Side-chain replacements in a minibinder directed at the UPF0310 protein MAV_1800

The binder covers a largely helical surface of MAV_1800, a UPF0310 protein from the Terrabacteria group, where exposed aromatic side chains lie among lysines and arginines, bordered by loops and strands. The binder itself is a helical chain of 73 residues. All structures and outcomes described here come from computational prediction, and none has been measured.

The target sequence is: MTNWINTVSRDHVEAGVRGRFTQANHGKPHMLRKMARGDWIVFYSPKTVYPDGEPLQAFTAIGQVADDEPYRAEMTPDFQPWRRKVDFLDCTQTPIRPLIDQLDFIEDKARWGYKFRFGVFKIDDHDLEVIRSAMTDS

The starting binder sequence is: EEWIDKFLEELFNYLVNELGFDSEELKEDFEYFAKLLREILKENNPDSEEELKEYVKDSLMDFKEYLIENFRQ

Computed backbone of the complex, before any changes:
């Protein structure tokens, strides 16, 4: 079982929550193919709206992969992104800054935003628990 | 591998020469970004060279946009 961060603006995360799906890497399948059913995905949103929304810098959703392989959606005739089905947990939007010092994947605190430029990447169980606990603490 | 270095060099030169970024400051940021890129590629082991190139180009474009937005000259 693998844990993932997926970097997506909040508006797109909200659409995915309503539709029970996620996309990655501008609709491409290569990172989605590496995900297995039951893997955890945490959604990090640098902004409220892509591409010109307000800064947000928060984790905005969390869920588990609910299918065995990517499927293709048709959003428009010219845009048919690849997706995975996701079972989303109830959660609270959680700013990243209070958590930065606790996260193993952030090796350079001054450059904490750099890894998110890759869109989707793996995190260890410690980092998942730090984030999931913060997002589901009620 | 050698083409990754070429893509990085092209972006670095573009930022310095066309957008006026300071080369000494930018070099440190690029070295760290390149380190992260190589780690992610090792961990996720791409399925094909075409997918690898596409992933690298997309990542570099996102990094460029991030630098322009957050580290303007």
């Amino acid at each position: 079982m693998t844990n993932w961060i997926n970097t997506v603006s909040r508006d797109h995360v909200e659409a995915g929550v309503r539709g029970r799906f996620t996309q990655a890497n501008h609709g491409k399948p290569h990172m989605l193919r590496k995900m297995a059913r039951g893997d955890w995905i945490v959604f990090y949103s640098p902004k409220t709206v892509y591409p010109d929304g307000e800064p947000l810098q928060a984790f905005t959703a969390i869920g588990q992969v609910a299918d065995d392989e990517p499927y293709r959606a048709e959003m428009t005739p010219d845009f048919q992104p690849w997706r995975r089905k996701v079972d989303f947990l109830d959660c609270t939007q959680t700013p990243i800054r209070p958590l930065i010092d606790q996260l193993d994947f952030i090796e350079d605190k001054a450059r904490w935003g750099y890894k998110f430029r890759f869109g989707v990447f793996k995190i260890d169980d410690h980092d998942l628990e730090v984030i999931r606990s913060a997002m589901t603490d009620s | 591998e050698e083409w990754i270095d070429k893509f990085l060099e092209e972006l670095f030169n573009y930022l310095v020469n066309e957008l006026g970024f300071d080369s000494e400051e930018l070099k440190e940021d690029f070295e760290y970004f390149a380190k992260l890129l190589r780690e992610i590629l090792k961990e996720n082991n791409p399925d094909s060279e075409e997918e690898l190139k596409e992933y690298v180009k997309d990542s570099l474009m996102d990094f460029k946009e991030y630098l322009i937005e957050n580290f303007r000259q």

In the starting model, the binder's second and third helices lie across the target's Tyr114, Lys115, Arg117 and Phe118, with salt bridges around the margin. Each trial makes one or two replacements in the binder and is compared with the reference, the best design up to that point.

The first trial changes Leu37 to Phe and Glu54 to Trp. In this model, the pair appears to leave the binder worse at binding the target. In the reference, Leu37, on the second helix, rests against the target's Phe118, while Glu54, on the third, only grazes the target's Lys28. The variant cannot be placed reliably, so its contacts are unknown. Both replacements add bulk, but their effects cannot be separated.

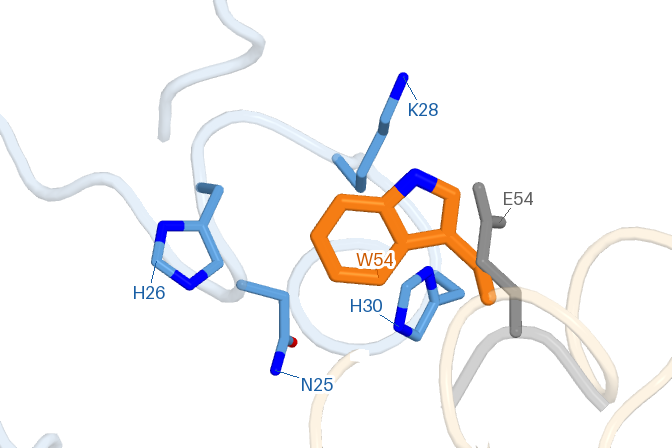
Glu54 to Trp near the target's Asn25, His26, Lys28 and His30, with the old side chain in gray, the new one in orange and target residues in blue. Dashes in these pictures mark polar contacts in a single prediction; the discussion ignores those that don't recur across predictions.

The second trial changes Leu37 to Tyr alone. On this prediction, the replacement would make binding weaker. Again no dependable arrangement of the complex emerges. Taken with the first trial, this suggests that the space beside the target's Phe118 suits leucine better than a larger, rigid ring.

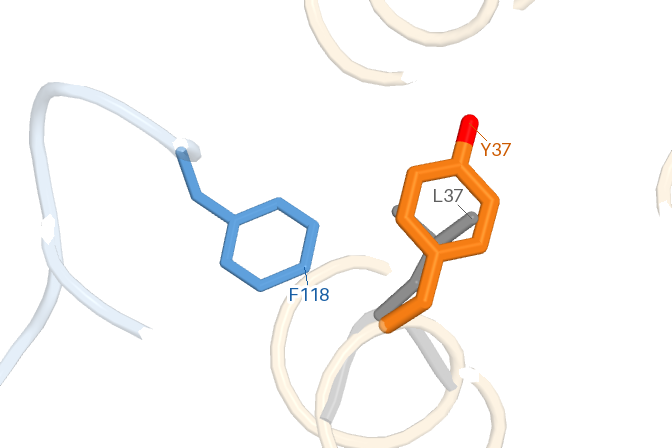
Leu37 to Tyr beside the target's Phe118.

The third trial changes Tyr32 to Trp and Asp47 to Glu. For this variant, the modelled interface binds far worse. Tyr32, on the second helix, ordinarily hydrogen-bonds to the backbone of the target's Asp108 and lies against that residue, Arg111 and Tyr114. Asp47, in a loop, forms a salt bridge with the target's Arg33. Tryptophan lacks tyrosine's hydroxyl and needs more room, which makes it a plausible cause, but the variant's placement is uncertain and neither replacement is tested alone.

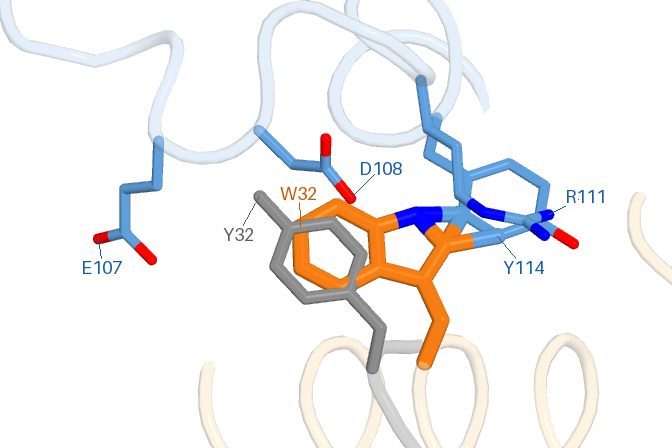
Tyr32 to Trp among the target's Glu107, Asp108, Arg111 and Tyr114.

The fourth trial changes Glu43 to Phe, and the variant's predicted affinity for the target decreases sharply. Glu43, late in the second helix, makes only glancing contact with the target's Lys122, and the variant yields no trustworthy binding geometry. An acid may suit this basic neighbourhood better than a ring, but so slight a contact does not explain so large a loss.

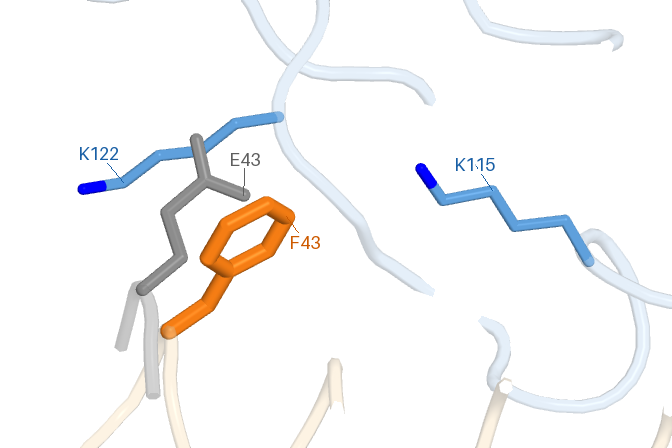
Glu43 to Phe near the target's Lys115 and Lys122, with the variant laid onto the earlier design's pose.

The fifth trial changes Asp62 to Asn, and the variant shows improved binding in the prediction. Asp62, on the third helix, lies against the target's Arg117 without forming a salt bridge. Asparagine keeps that contact and adds a hydrogen bond to the arginine's backbone, while the binder's Asn44 comes to touch the target's Lys122. An amide can donate a hydrogen bond where a carboxylate cannot, which probably accounts for the gain. This variant becomes the reference.

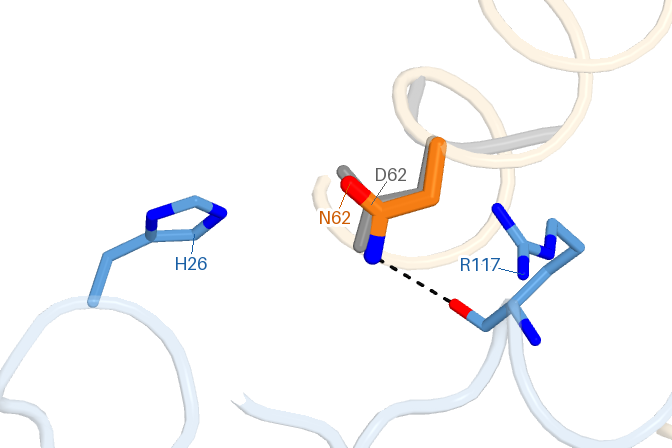
Asp62 to Asn with the target's His26 and Arg117.

The sixth trial changes Ser59 to Tyr. In this model, the replacement appears to leave the binder worse at binding the target. Either side chain reaches the target's Phe118 from the third helix, but the surroundings shift. With tyrosine, the binder gains contacts to the target's Asn25 and His30, while its Phe33, Ile40 and Asn44 lose the target's Arg117, Lys115 and Lys122, respectively. The larger side chain seems to push the second helix out of position.

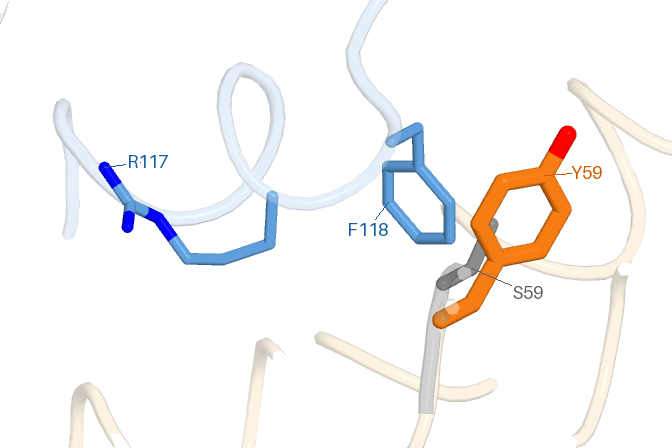
Ser59 to Tyr beside the target's Arg117 and Phe118.

The seventh trial changes Glu39 to Met. On this prediction, the replacement would make binding much weaker. Glu39, on the second helix, sits close to the target's Glu107, so removing its charge might be expected to relieve repulsion. Instead, the complex is no longer modelled with confidence. The contacts do not explain this, although the acid may complement the basic surface as a whole.

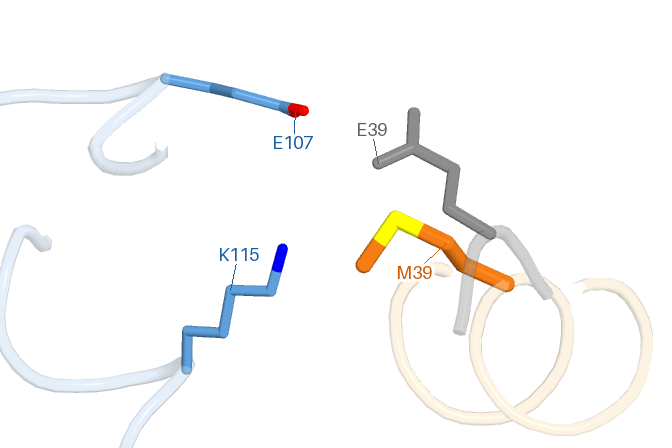
Glu39 to Met near the target's Glu107 and Lys115.

The eighth trial changes Asn44 to Asp. For this variant, the interface is predicted to bind better. At the end of the second helix, Asn44 lies against the target's Met31 and Lys122. Aspartate keeps these contacts and adds a salt bridge to Lys122, the likely source of the improvement. Contact with the target's His30 also passes from the binder's Glu51 to its Pro46. Asp44 joins Asn62 in the reference.

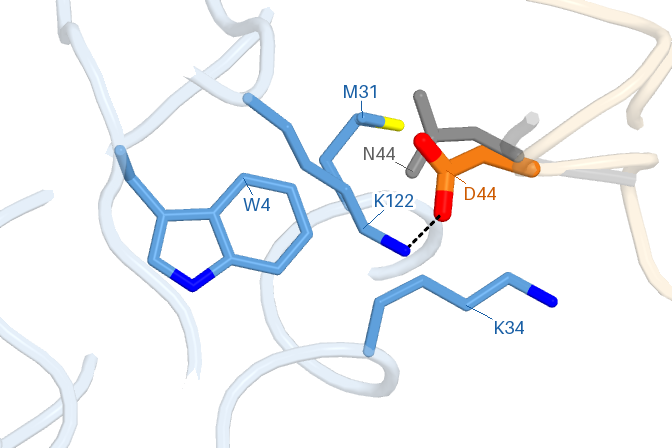
Asn44 to Asp among the target's Trp4, Met31, Lys34 and Lys122.

The ninth trial changes Asp44 to Leu and Glu65 to Gln, and the variant's computed affinity for the target increases. Leucine gives up the salt bridge but nestles among the target's Trp4, Met31, Lys34 and Lys122, and its backbone hydrogen-bonds to Lys34. The binder's Glu43 now rests on Lys122, and its Glu51 regains the target's His30 and pairs with Lys34, although the binder's loop at positions 45 to 47 loses contacts. On the third helix, Glu65 only brushes the target's Tyr50, and Gln65 has no lasting partner. The site around position 44 thus seems to reward a charge pair, and perhaps nonpolar filling still more, but leucine's share is not isolated. Both replacements are carried forward.

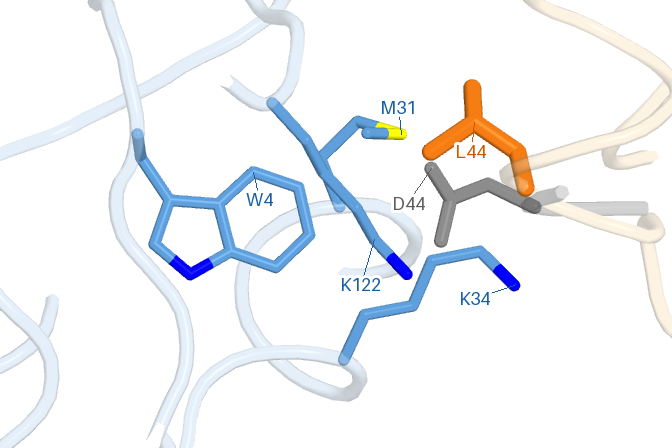
Asp44 to Leu among the target's Trp4, Met31, Lys34 and Lys122.

The tenth trial changes Tyr55 to Gln and Asp58 to Val, both on the third helix. The variant shows greatly reduced binding in the model. Tyr55 lies against the target's Met31 and Phe118 and hydrogen-bonds to the backbone of its Val120, whereas glutamine only skims the target's Asn25 and Phe118. Asp58 has faint contact with the target's Asn25 and His26, and valine has none that persists. The binder's Leu44 also loses the target's Trp4. Removal of the tyrosine is the likelier cause, though valine may contribute.

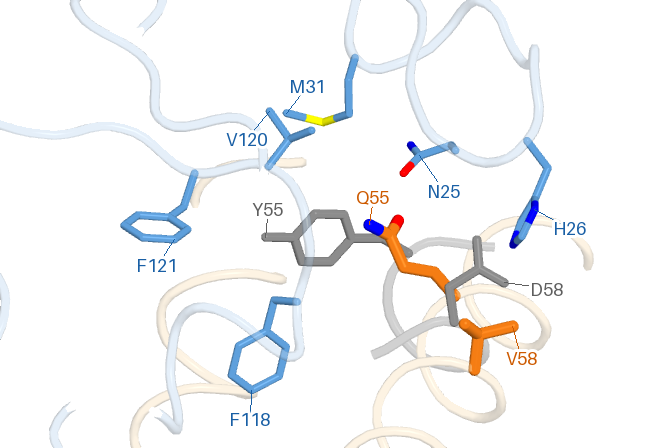
Tyr55 to Gln and Asp58 to Val with the target's Asn25, His26, Met31, Phe118, Val120 and Phe121.

The eleventh trial changes Glu69 to Phe and Phe71 to Met. In this model, the pair appears to leave the binder better at binding the target. Both lie near the end of the third helix. Glu69's salt bridge to the target's Lys47 disappears, Phe69 finds no consistent partner, and position 71 has none before or after. The contacts offer no explanation for the gain. Both replacements enter the reference.

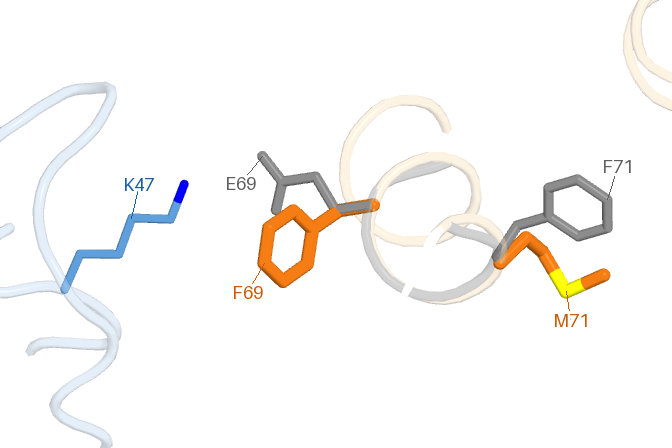
Glu69 to Phe and Phe71 to Met, shown with the target's Lys47.

The twelfth trial changes Asp29 to Glu and Asp58 to Met. On this prediction, the pair would make binding weaker. Asp29, on the second helix, forms a salt bridge with the target's Arg111 and a hydrogen bond with its Tyr114. Glutamate preserves both and lies more closely along Arg111, but the binder's Glu28 loses its own bridge to that arginine. Met58 reaches the target's Asn25, and the binder's Phe33 regains the target's Arg117. The longer acid may displace its neighbour, although methionine could also be responsible.

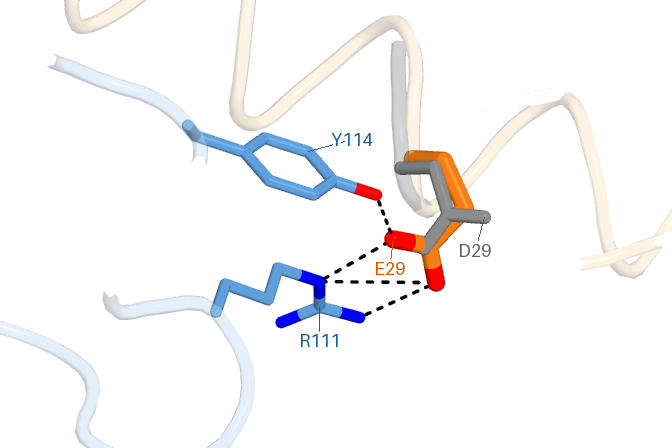
Asp29 to Glu with the target's Arg111 and Tyr114.

The thirteenth trial changes Glu51 to Tyr and Tyr66 to Glu, both on the third helix. For this variant, the predicted interface binds far worse. Tyr51 keeps the target's His30 and reaches Met31, but forfeits the salt bridge to Lys34. Tyr66 covers the target's Gly113, Tyr114 and Arg117, of which glutamate retains only Arg117. The binder's Leu44 also loses Lys34, and its Glu50 and Glu54 lose His30. A lost charge pair and lost aromatic cover could each account for the decline.

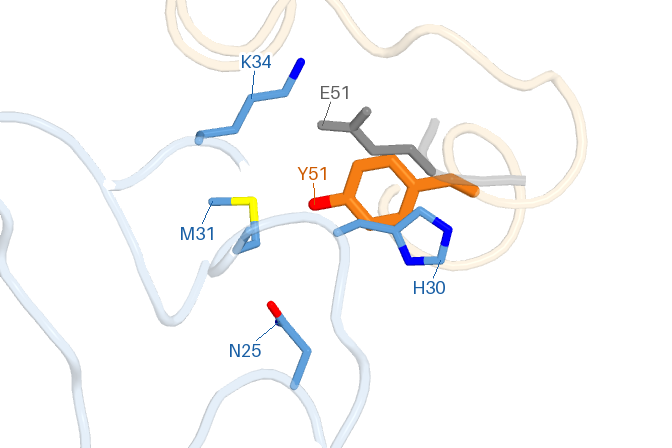
Glu51 to Tyr among the target's Asn25, His30, Met31 and Lys34.

The fourteenth trial changes Ile40 to Asn, and the variant's modelled affinity for the target decreases. Ile40, on the second helix, fits against the target's Lys115 and Phe118. Asparagine exchanges this for a hydrogen bond to Lys115. Elsewhere, the binder's Leu36 loses Lys115, its Glu50 loses the target's His30, and its Tyr55 no longer bonds to the target's Val120. The new polar contact apparently cannot repay the loss of nonpolar fit.

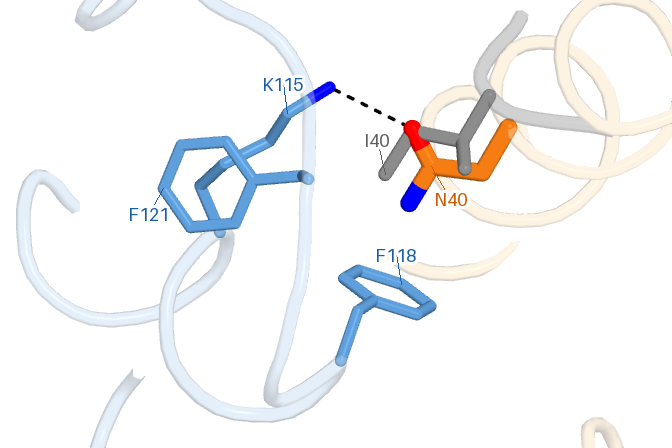
Ile40 to Asn beside the target's Lys115, Phe118 and Phe121.

The fifteenth trial changes Asp29 to Glu and Glu43 to Asp, and the variant shows reduced binding in the prediction. Glu29 again keeps the bonds to the target's Arg111 and Tyr114, and the binder's Phe33 again reaches the target's Arg117. The shorter Asp43 no longer rests on the target's Lys122, bonding to it through the backbone instead. Glu29 is common to this trial and the twelfth, which casts suspicion on it, but no loss of Glu28's bridge appears here, so the cause remains open.

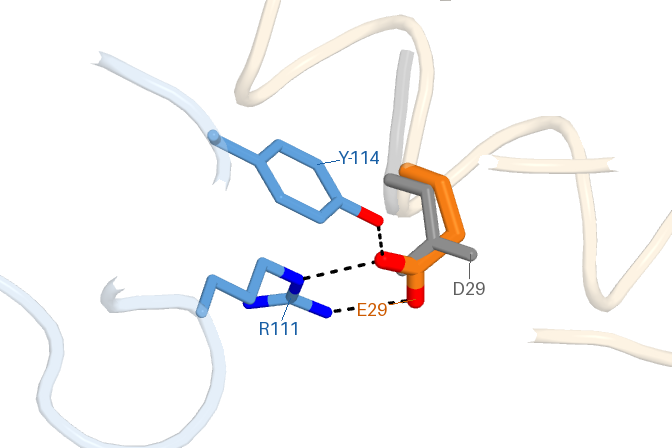
Asp29 to Glu beside the target's Arg111 and Tyr114.

The sixteenth trial changes Lys35 to Arg and Asn45 to Glu. In this model, the pair appears to leave the binder no better or worse at binding the target. Arginine preserves the salt bridge from the second helix to the target's Glu107, and either residue at loop position 45 only grazes the target's Lys34. With the contacts essentially conserved, the reference is retained.

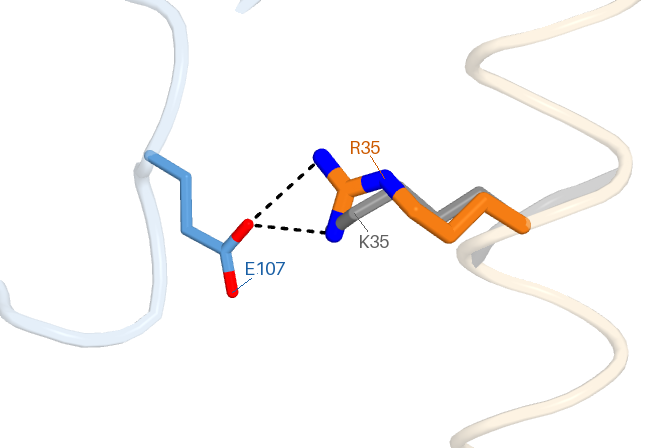
Lys35 to Arg with the target's Glu107.

The best design overall is that of the eleventh trial, which differs from the start in carrying Leu44, Asn62, Gln65, Phe69 and Met71. Its interface is modelled with confidence, and it is predicted to bind far better than the starting design.

The final binder sequence is: EEWIDKFLEELFNYLVNELGFDSEELKEDFEYFAKLLREILKELNPDSEEELKEYVKDSLMNFKQYLIFNMRQ

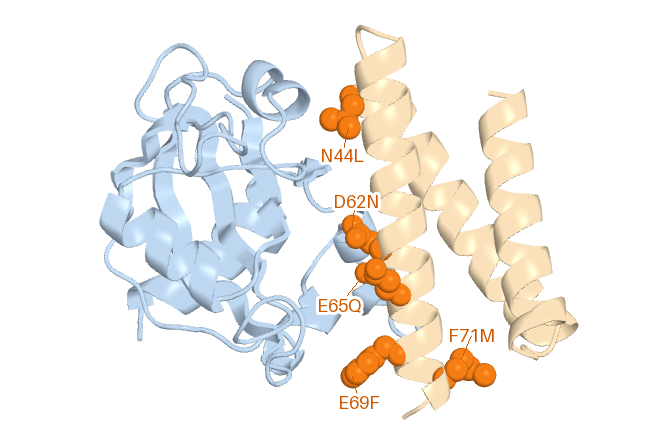
The final complex, with the target in pale blue, the binder in pale orange and the side chains that differ from the start as orange spheres.

The predictions favor a binder that covers the target's Tyr114 and Phe118 with closely fitted nonpolar side chains, supplied here by Phe33, Leu36, Leu37, Ile40 and Phe63, with a small residue at position 59. They favor a neutral amide at binder position 62, able to bond to the backbone of the target's Arg117. On the evidence of paired replacements, they also favor leucine at 44, beside the target's Trp4 and Met31, and tyrosines at 32, 55 and 66, with those at 32 and 55 bonding to the target's backbone.

Around this core, the favored design sets the binder's Glu28 and Asp29 against the target's Arg111, its Glu51 against the target's Lys34, and a basic residue at 35 against the target's Glu107. The changes to avoid, on these predictions, are rings at binder positions 37, 43 and 59, a polar residue such as asparagine at 40, and exchanging Glu39 for methionine, however awkward that acid looks beside a like charge.